# Tuning a minibinder against a DUF47 protein

Let's begin with the surface our binder has to cover. It belongs to a DUF47 domain-containing protein from Anaerolineae, and it is built mostly from helices, with a short stretch of loop and a mixture of charged and nonpolar side chains.

Here is the target: MEWLKRFIKPRQSNFLQLLIQQGEYTIVSVESLKAYLKKPNEKRSVQARQVEKDADEVHRILVHELEDSFVTPLDREDIFALSRALDNFIDYVYDTIEEMEIFDLEPFTAVSQIADLLLEMARELHLTMERLIDHPRVANEHARRVKKLENAVERAYRQSLADLFQGPEDTEHIMHMLKCREVLRHLSNAADQGDKAADIVMDIGVKWS

And here is our starting minibinder, 68 residues long: GEERLRAMLEEVIRLAEILGAMEEIYAYYVRNYDGSKQSQRDVRSARLFVPRVSRVLAKRTEAFADAL

Every structure and every change in binding here is a computer's prediction, and none is a measurement. Each design makes one mutation in the current lead, meaning the best design so far, and is compared with it.

## Arg14Val

We first replace a long, positive arginine in the binder's first helix with a small, branched valine. The starting design has no reliable placement on the target, so we cannot say what Arg14 touches.

Computed binding goes down, and the placement stays uncertain. Valine's modest taste for helices could contribute, but we have no contacts to explain the result.

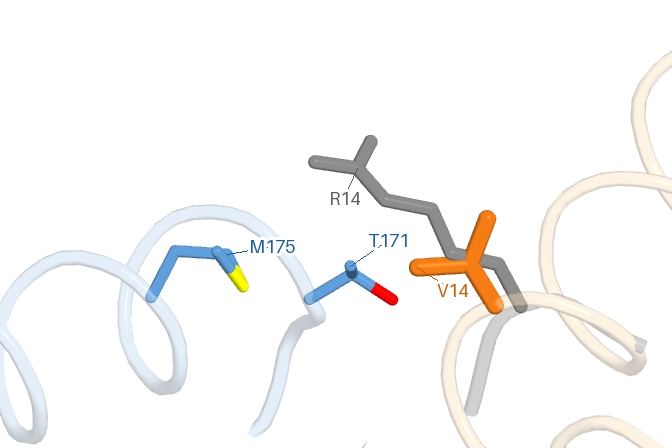
Arg14Val is shown with target Thr171 and Met175, with the old side chain gray, the new one orange and target residues blue. Each close-up shows one of several predicted models, with close polar atoms joined by dashes; the discussion ignores those that don't recur across predictions.

## Phe49Trp

Over in the binder's second helix, phenylalanine becomes the larger tryptophan. Again, the old contacts are unknown.

This design underperforms in silico, and it too lacks a dependable pose. The double ring may be harder to accommodate, though that is only a guess.

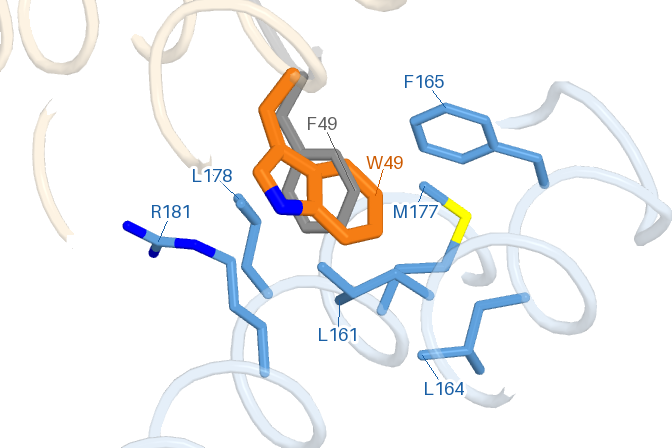
Phe49Trp appears with target residues including Phe165, Met177, Leu178 and Arg181.

## Leu48Phe

Next door, Leu48, whose partners we cannot yet assign, trades its branched side chain for an aromatic ring.

The mutation is computed to be unfavorable. With the complex still unresolved, we can only infer that being hydrophobic is not enough here.

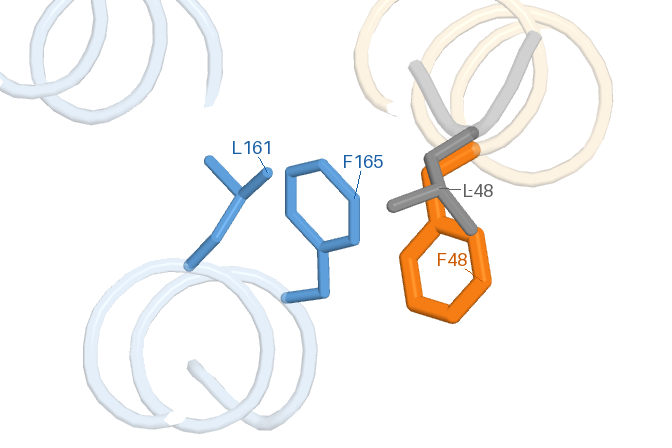
Here is Leu48Phe with target Leu161 and Phe165.

## Arg60His

Toward the end of the second helix, arginine gives way to the shorter, mostly neutral histidine. Arg60 has no contacts we can trust.

Computed binding goes up, and this becomes the current lead. We now have a credible pose, in which His60 just grazes Glu169 and Asp170 in the target's loop. So faint a contact does not really explain the gain.

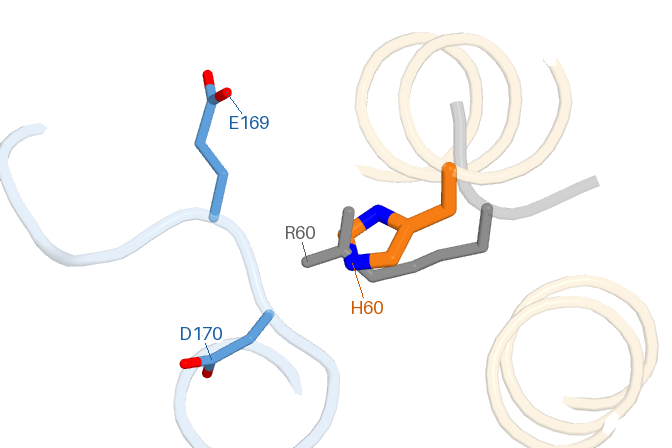
Arg60His is drawn with target Glu169 and Asp170.

## Asp42Glu

With His60 in place, look at Asp42, in the second helix, which forms a salt bridge with target Arg185. Glutamate keeps the negative charge and adds one carbon of reach.

The design scores far below the current lead and can no longer be placed with confidence. Charge alone is apparently insufficient, and the exact position of the carboxylate probably matters.

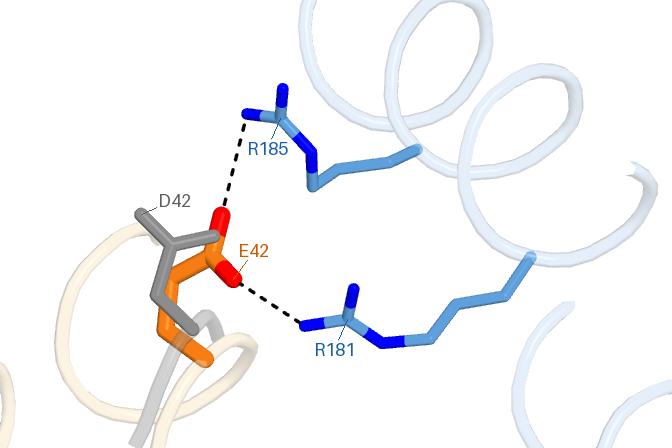
This view shows Asp42Glu with target Arg181 and Arg185.

## Glu11Tyr

In the first helix, Glu11 hydrogen-bonds to both the side chain and the backbone of target Thr171. We put a tyrosine there.

The mutation is predicted to be severely damaging, and the pose becomes uncertain. Tyrosine can form hydrogen bonds, but one hydroxyl on a bulky ring probably cannot stand in for the two oxygens of a carboxylate.

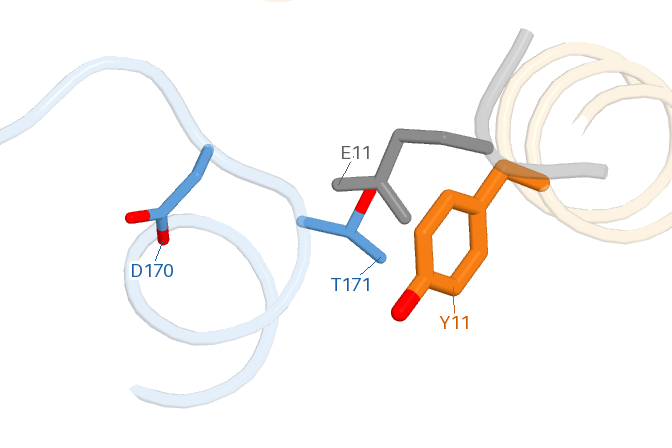
We see Glu11Tyr with target Asp170 and Thr171.

## Leu48Arg

Back in the second helix, we can now see Leu48 resting against target Phe165. This time it becomes arginine.

Computed binding drops steeply, leaving no trustworthy pose. A charged group is probably a poor replacement at this nonpolar contact. Since phenylalanine also fell short, leucine's shape may count as well as its greasiness.

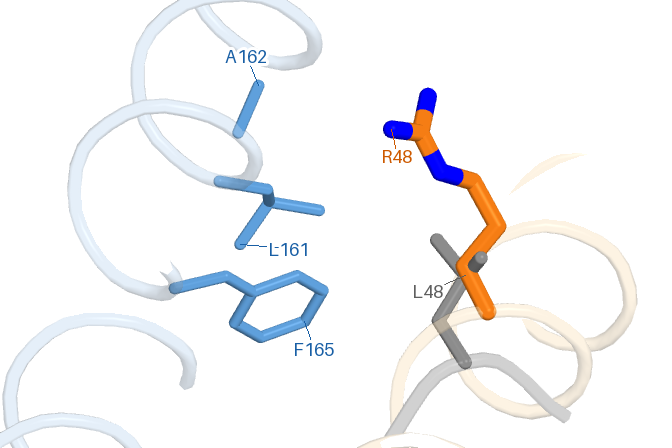
Leu48Arg is shown with target Leu161, Ala162 and Phe165.

## Asp42Ile

We return to Asp42 and its salt bridge with target Arg185, now substituting the nonpolar, branched isoleucine.

This design badly underperforms in silico, and its position on the target is unclear. Isoleucine cannot form a salt bridge, so together with the glutamate result, this suggests a need for a side chain both short and acidic.

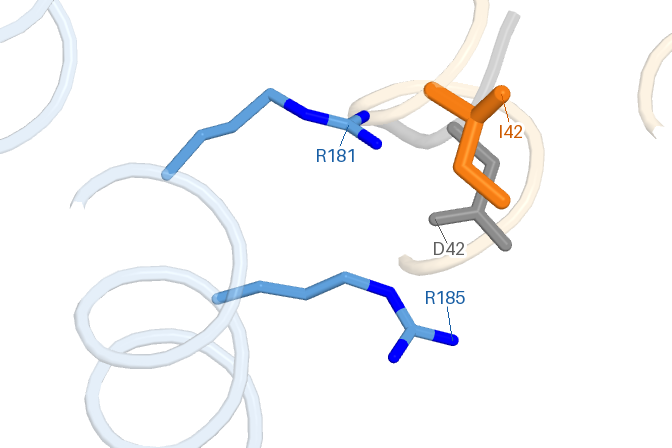
Asp42Ile is laid onto the earlier design's pose, with target Arg181 and Arg185.

## Val56Tyr

Farther along the second helix, Val56 nestles against target Glu169 and Ile174. Tyrosine brings a large ring with a polar tip.

The swap is computed to be strongly unfavorable, and no reliable pose emerges. A plausible reading is that the space beside the target's loop suits a compact side chain.

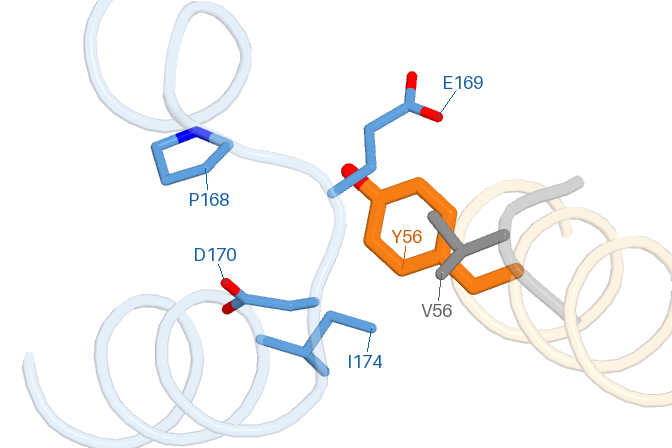
Val56Tyr appears with target Pro168, Glu169, Asp170 and Ile174.

## Ser45Asp

Ser45, also in the second helix, touches target Arg181 and hydrogen-bonds to it. Aspartate is a little larger and carries a negative charge.

Computed binding goes up sharply, and Asp45 joins His60 in the current lead. Asp45 forms a salt bridge with target Arg181 and a hydrogen bond with target Tyr157, lying against both. The binder's Asp42 now pairs with Arg181 too, while its Arg52 loses a salt bridge to target Glu169. The likely benefit is that two acids converge on one arginine, with the tyrosine helping to hold the arrangement.

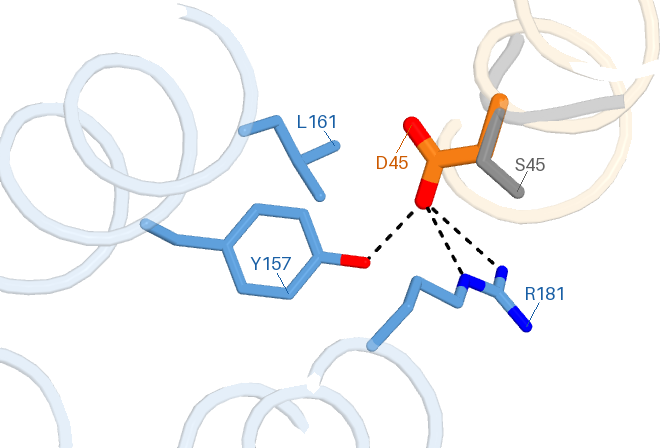
Here is Ser45Asp with target Tyr157, Leu161 and Arg181.

## Lys37Arg

Near the beginning of the second helix, Lys37 forms salt bridges with target Glu150 and Asp195 and leans on Glu150 and Asp192. Arginine offers the same charge on a broader head.

The design scores about level with the current lead, so we keep lysine. Arg37 retains the Glu150 bridge and the Asp192 contact but lacks the Asp195 bridge. Either positive side chain seems to serve this acidic patch.

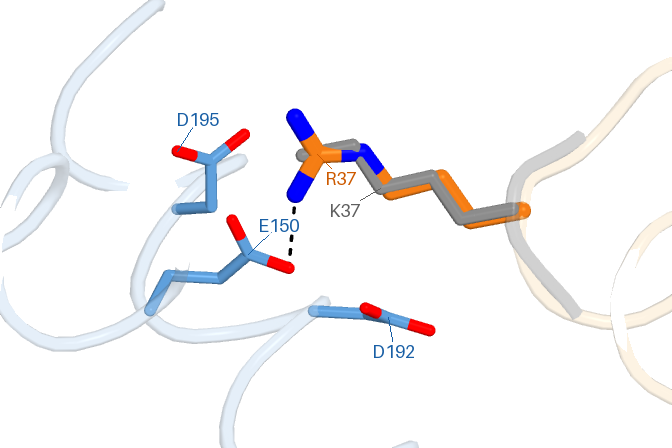
Lys37Arg is drawn with target Glu150, Asp192 and Asp195.

## Val56His

In the current lead, Val56 sits against target Glu169, Asp170 and Ile174. We try histidine, a polar ring smaller than tyrosine's.

It is predicted to be highly damaging. His56 still touches Asp170 and Ile174 and adds hydrogen bonds to the backbone and side chain of target Thr171. But the Glu169 contact goes, and the binder's Val53 comes off Ile174. Both rings at this position suggest that valine's compact fit matters, evidently more than these new hydrogen bonds.

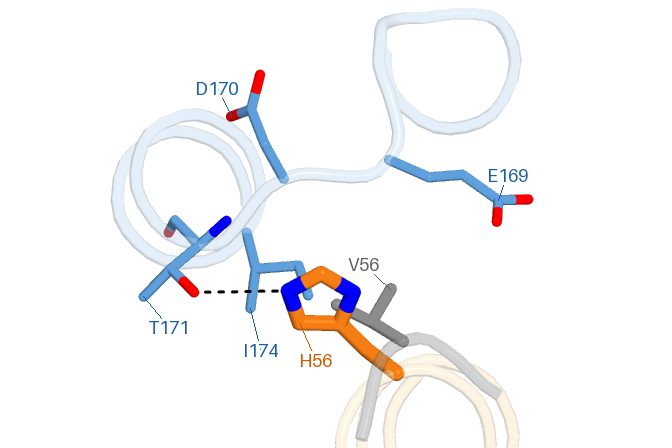
This view shows Val56His with target Glu169, Asp170, Thr171 and Ile174.

## Asp42Leu

Asp42, now bridging to target Arg181, becomes leucine, which has a similar shape but no charge.

The design scores far below the current lead. Leu42 lies against target Arg185, and the Arg181 bridge is gone. Elsewhere, binder Arg52 regains its bridge to target Glu169, and binder Lys37 loses its packing against target Glu150. All three replacements point toward a need for aspartate's combination of charge and length.

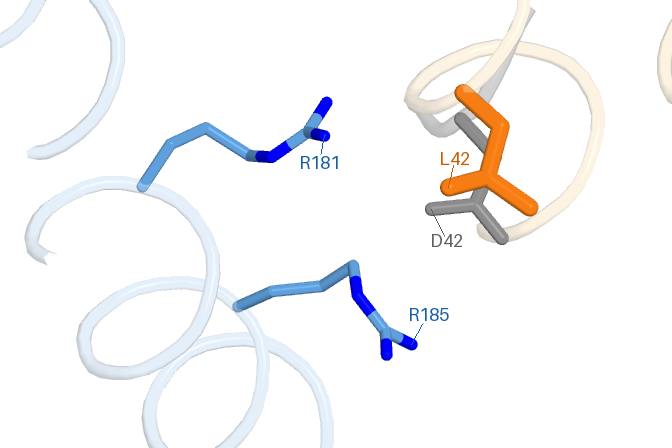
We see Asp42Leu with target Arg181 and Arg185.

## Leu15Gln

In the first helix, Leu15 touches target Thr171. Glutamine puts a polar amide in its place.

Computed binding goes down. Gln15 keeps that contact and adds a hydrogen bond to Thr171, but binder Glu11 stops packing against Thr171, and binder Ile18 leaves target Met175. The new bond probably fails to repay the loosening around it.

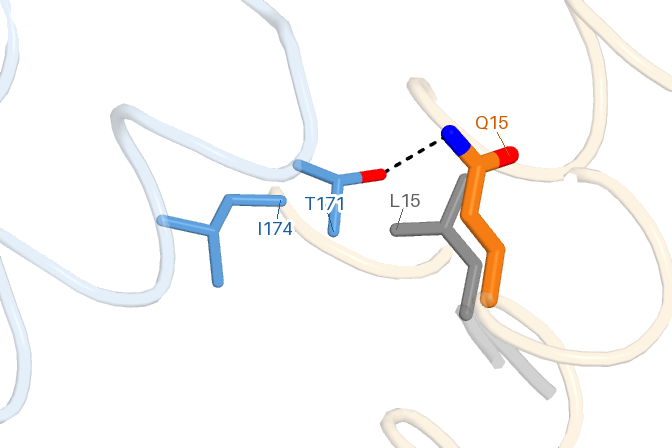
Leu15Gln is shown with target Thr171 and Ile174.

## Arg52His

Arg52 reaches from the second helix to hydrogen-bond with the backbone of target Phe165 and Gly167, and lies against Phe165 and Glu169. We shorten it to histidine.

The mutation is predicted to be advantageous, and His52 is carried forward in the current lead. Of those contacts, it keeps only the packing against Phe165. Elsewhere, binder Glu11 gains a hydrogen bond to the backbone of target Thr171, binder Ile18 meets that same threonine, and binder Gln38 hydrogen-bonds to target Tyr92.

There are losses too: the binder's Leu15 and Lys37 no longer pack against target Thr171 and Glu150, respectively, and its Arg55 gives up a salt bridge to target Glu169. The gain may therefore come from the whole binder settling differently.

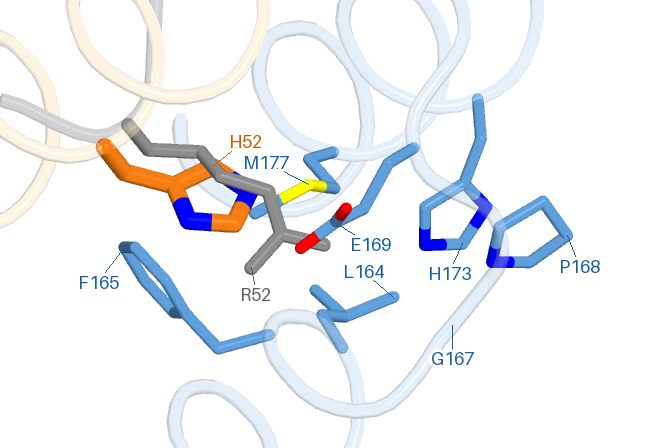
Arg52His appears with target residues including Phe165, Gly167 and Glu169.

## Val53Arg

Its neighbor Val53 makes a nonpolar contact with target Ile174. Arginine adds both length and charge.

This is computed to be very unfavorable. Arg53 still touches Ile174, and binder Leu15 regains target Thr171, so the contacts do not account for the drop. One possibility is the cost of holding a charge beside a hydrophobic surface.

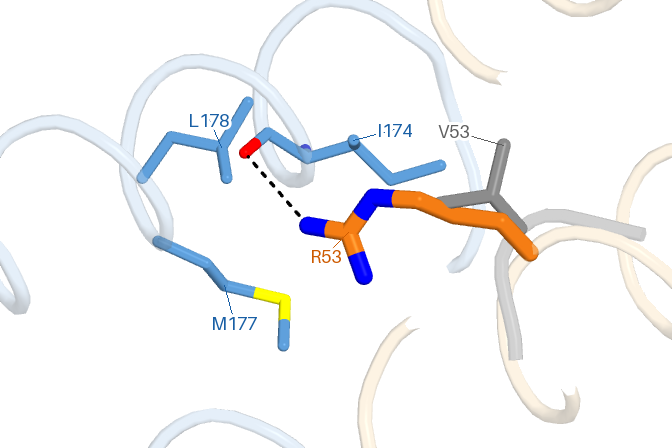
Here is Val53Arg with target Ile174, Met177 and Leu178.

## Ile18Leu

In the first helix, Ile18 rests on target Thr171 and Met175. Leucine has the same atoms with the branch moved outward.

The mutation is predicted to be tolerated, with essentially no change, and the current lead keeps isoleucine. Leu18 touches target Ile174 instead, apparently trading one set of contacts for another of similar value.

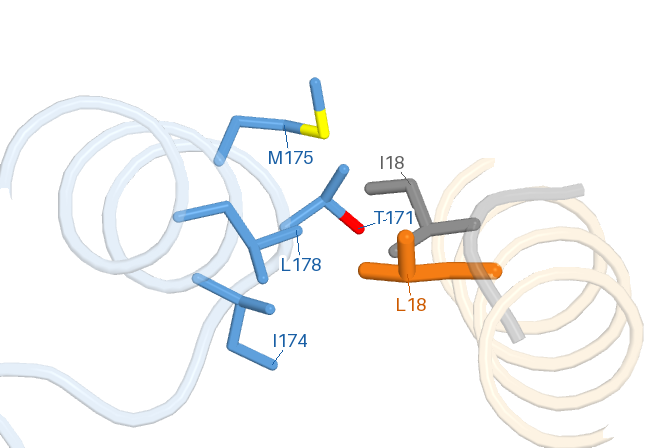
Ile18Leu is drawn with target Thr171, Ile174, Met175 and Leu178.

## Ser45Asp, Arg52His and Arg60His together

The best design overall carries these three mutations. It far outperforms the start in silico, and its interface is predicted with confidence.

Here is its sequence: GEERLRAMLEEVIRLAEILGAMEEIYAYYVRNYDGSKQSQRDVRDARLFVPHVSRVLAKHTEAFADAL

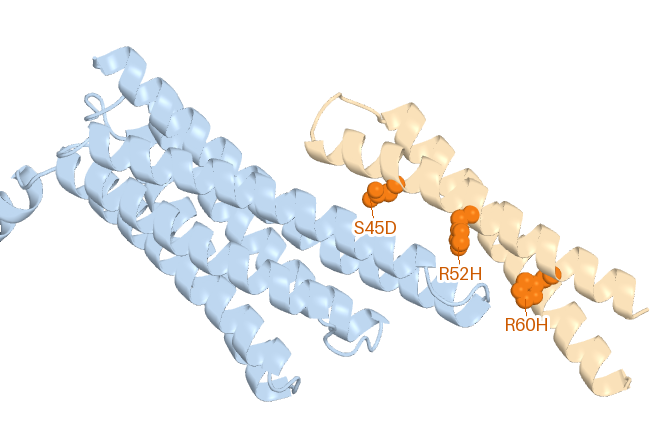
The whole final complex has the target in pale blue, the binder in pale orange, and side chains that differ from the start as orange spheres.

So what does this target want from a binder? The predictions favor matched charges along the early part of the second helix. Short acids at binder positions 42 and 45 engage target Arg181. Lysine or arginine at 37 meets target Glu150, while the binder's Arg41 and Arg44, which we have not varied, pair with target Glu154.

Farther along, they favor well-fitted packing: binder Leu48, Phe49 and His52 around target Phe165, and compact valines at 53 and 56 against target Ile174. Histidine is preferred to arginine at both 52 and 60, and in the final model His60 hydrogen-bonds to the backbone of target Glu169. From the first helix, they favor Glu11 bonding to target Thr171, with Arg14 and Leu15 retained and either isoleucine or leucine at 18.

What they disfavor is lengthening or neutralizing the acid at 42, putting arginine at 48 or 53, adding bulk at 48 or 49, and placing rings at 11 or 56. They also warn against accepting a new hydrogen bond when it costs the packing around it.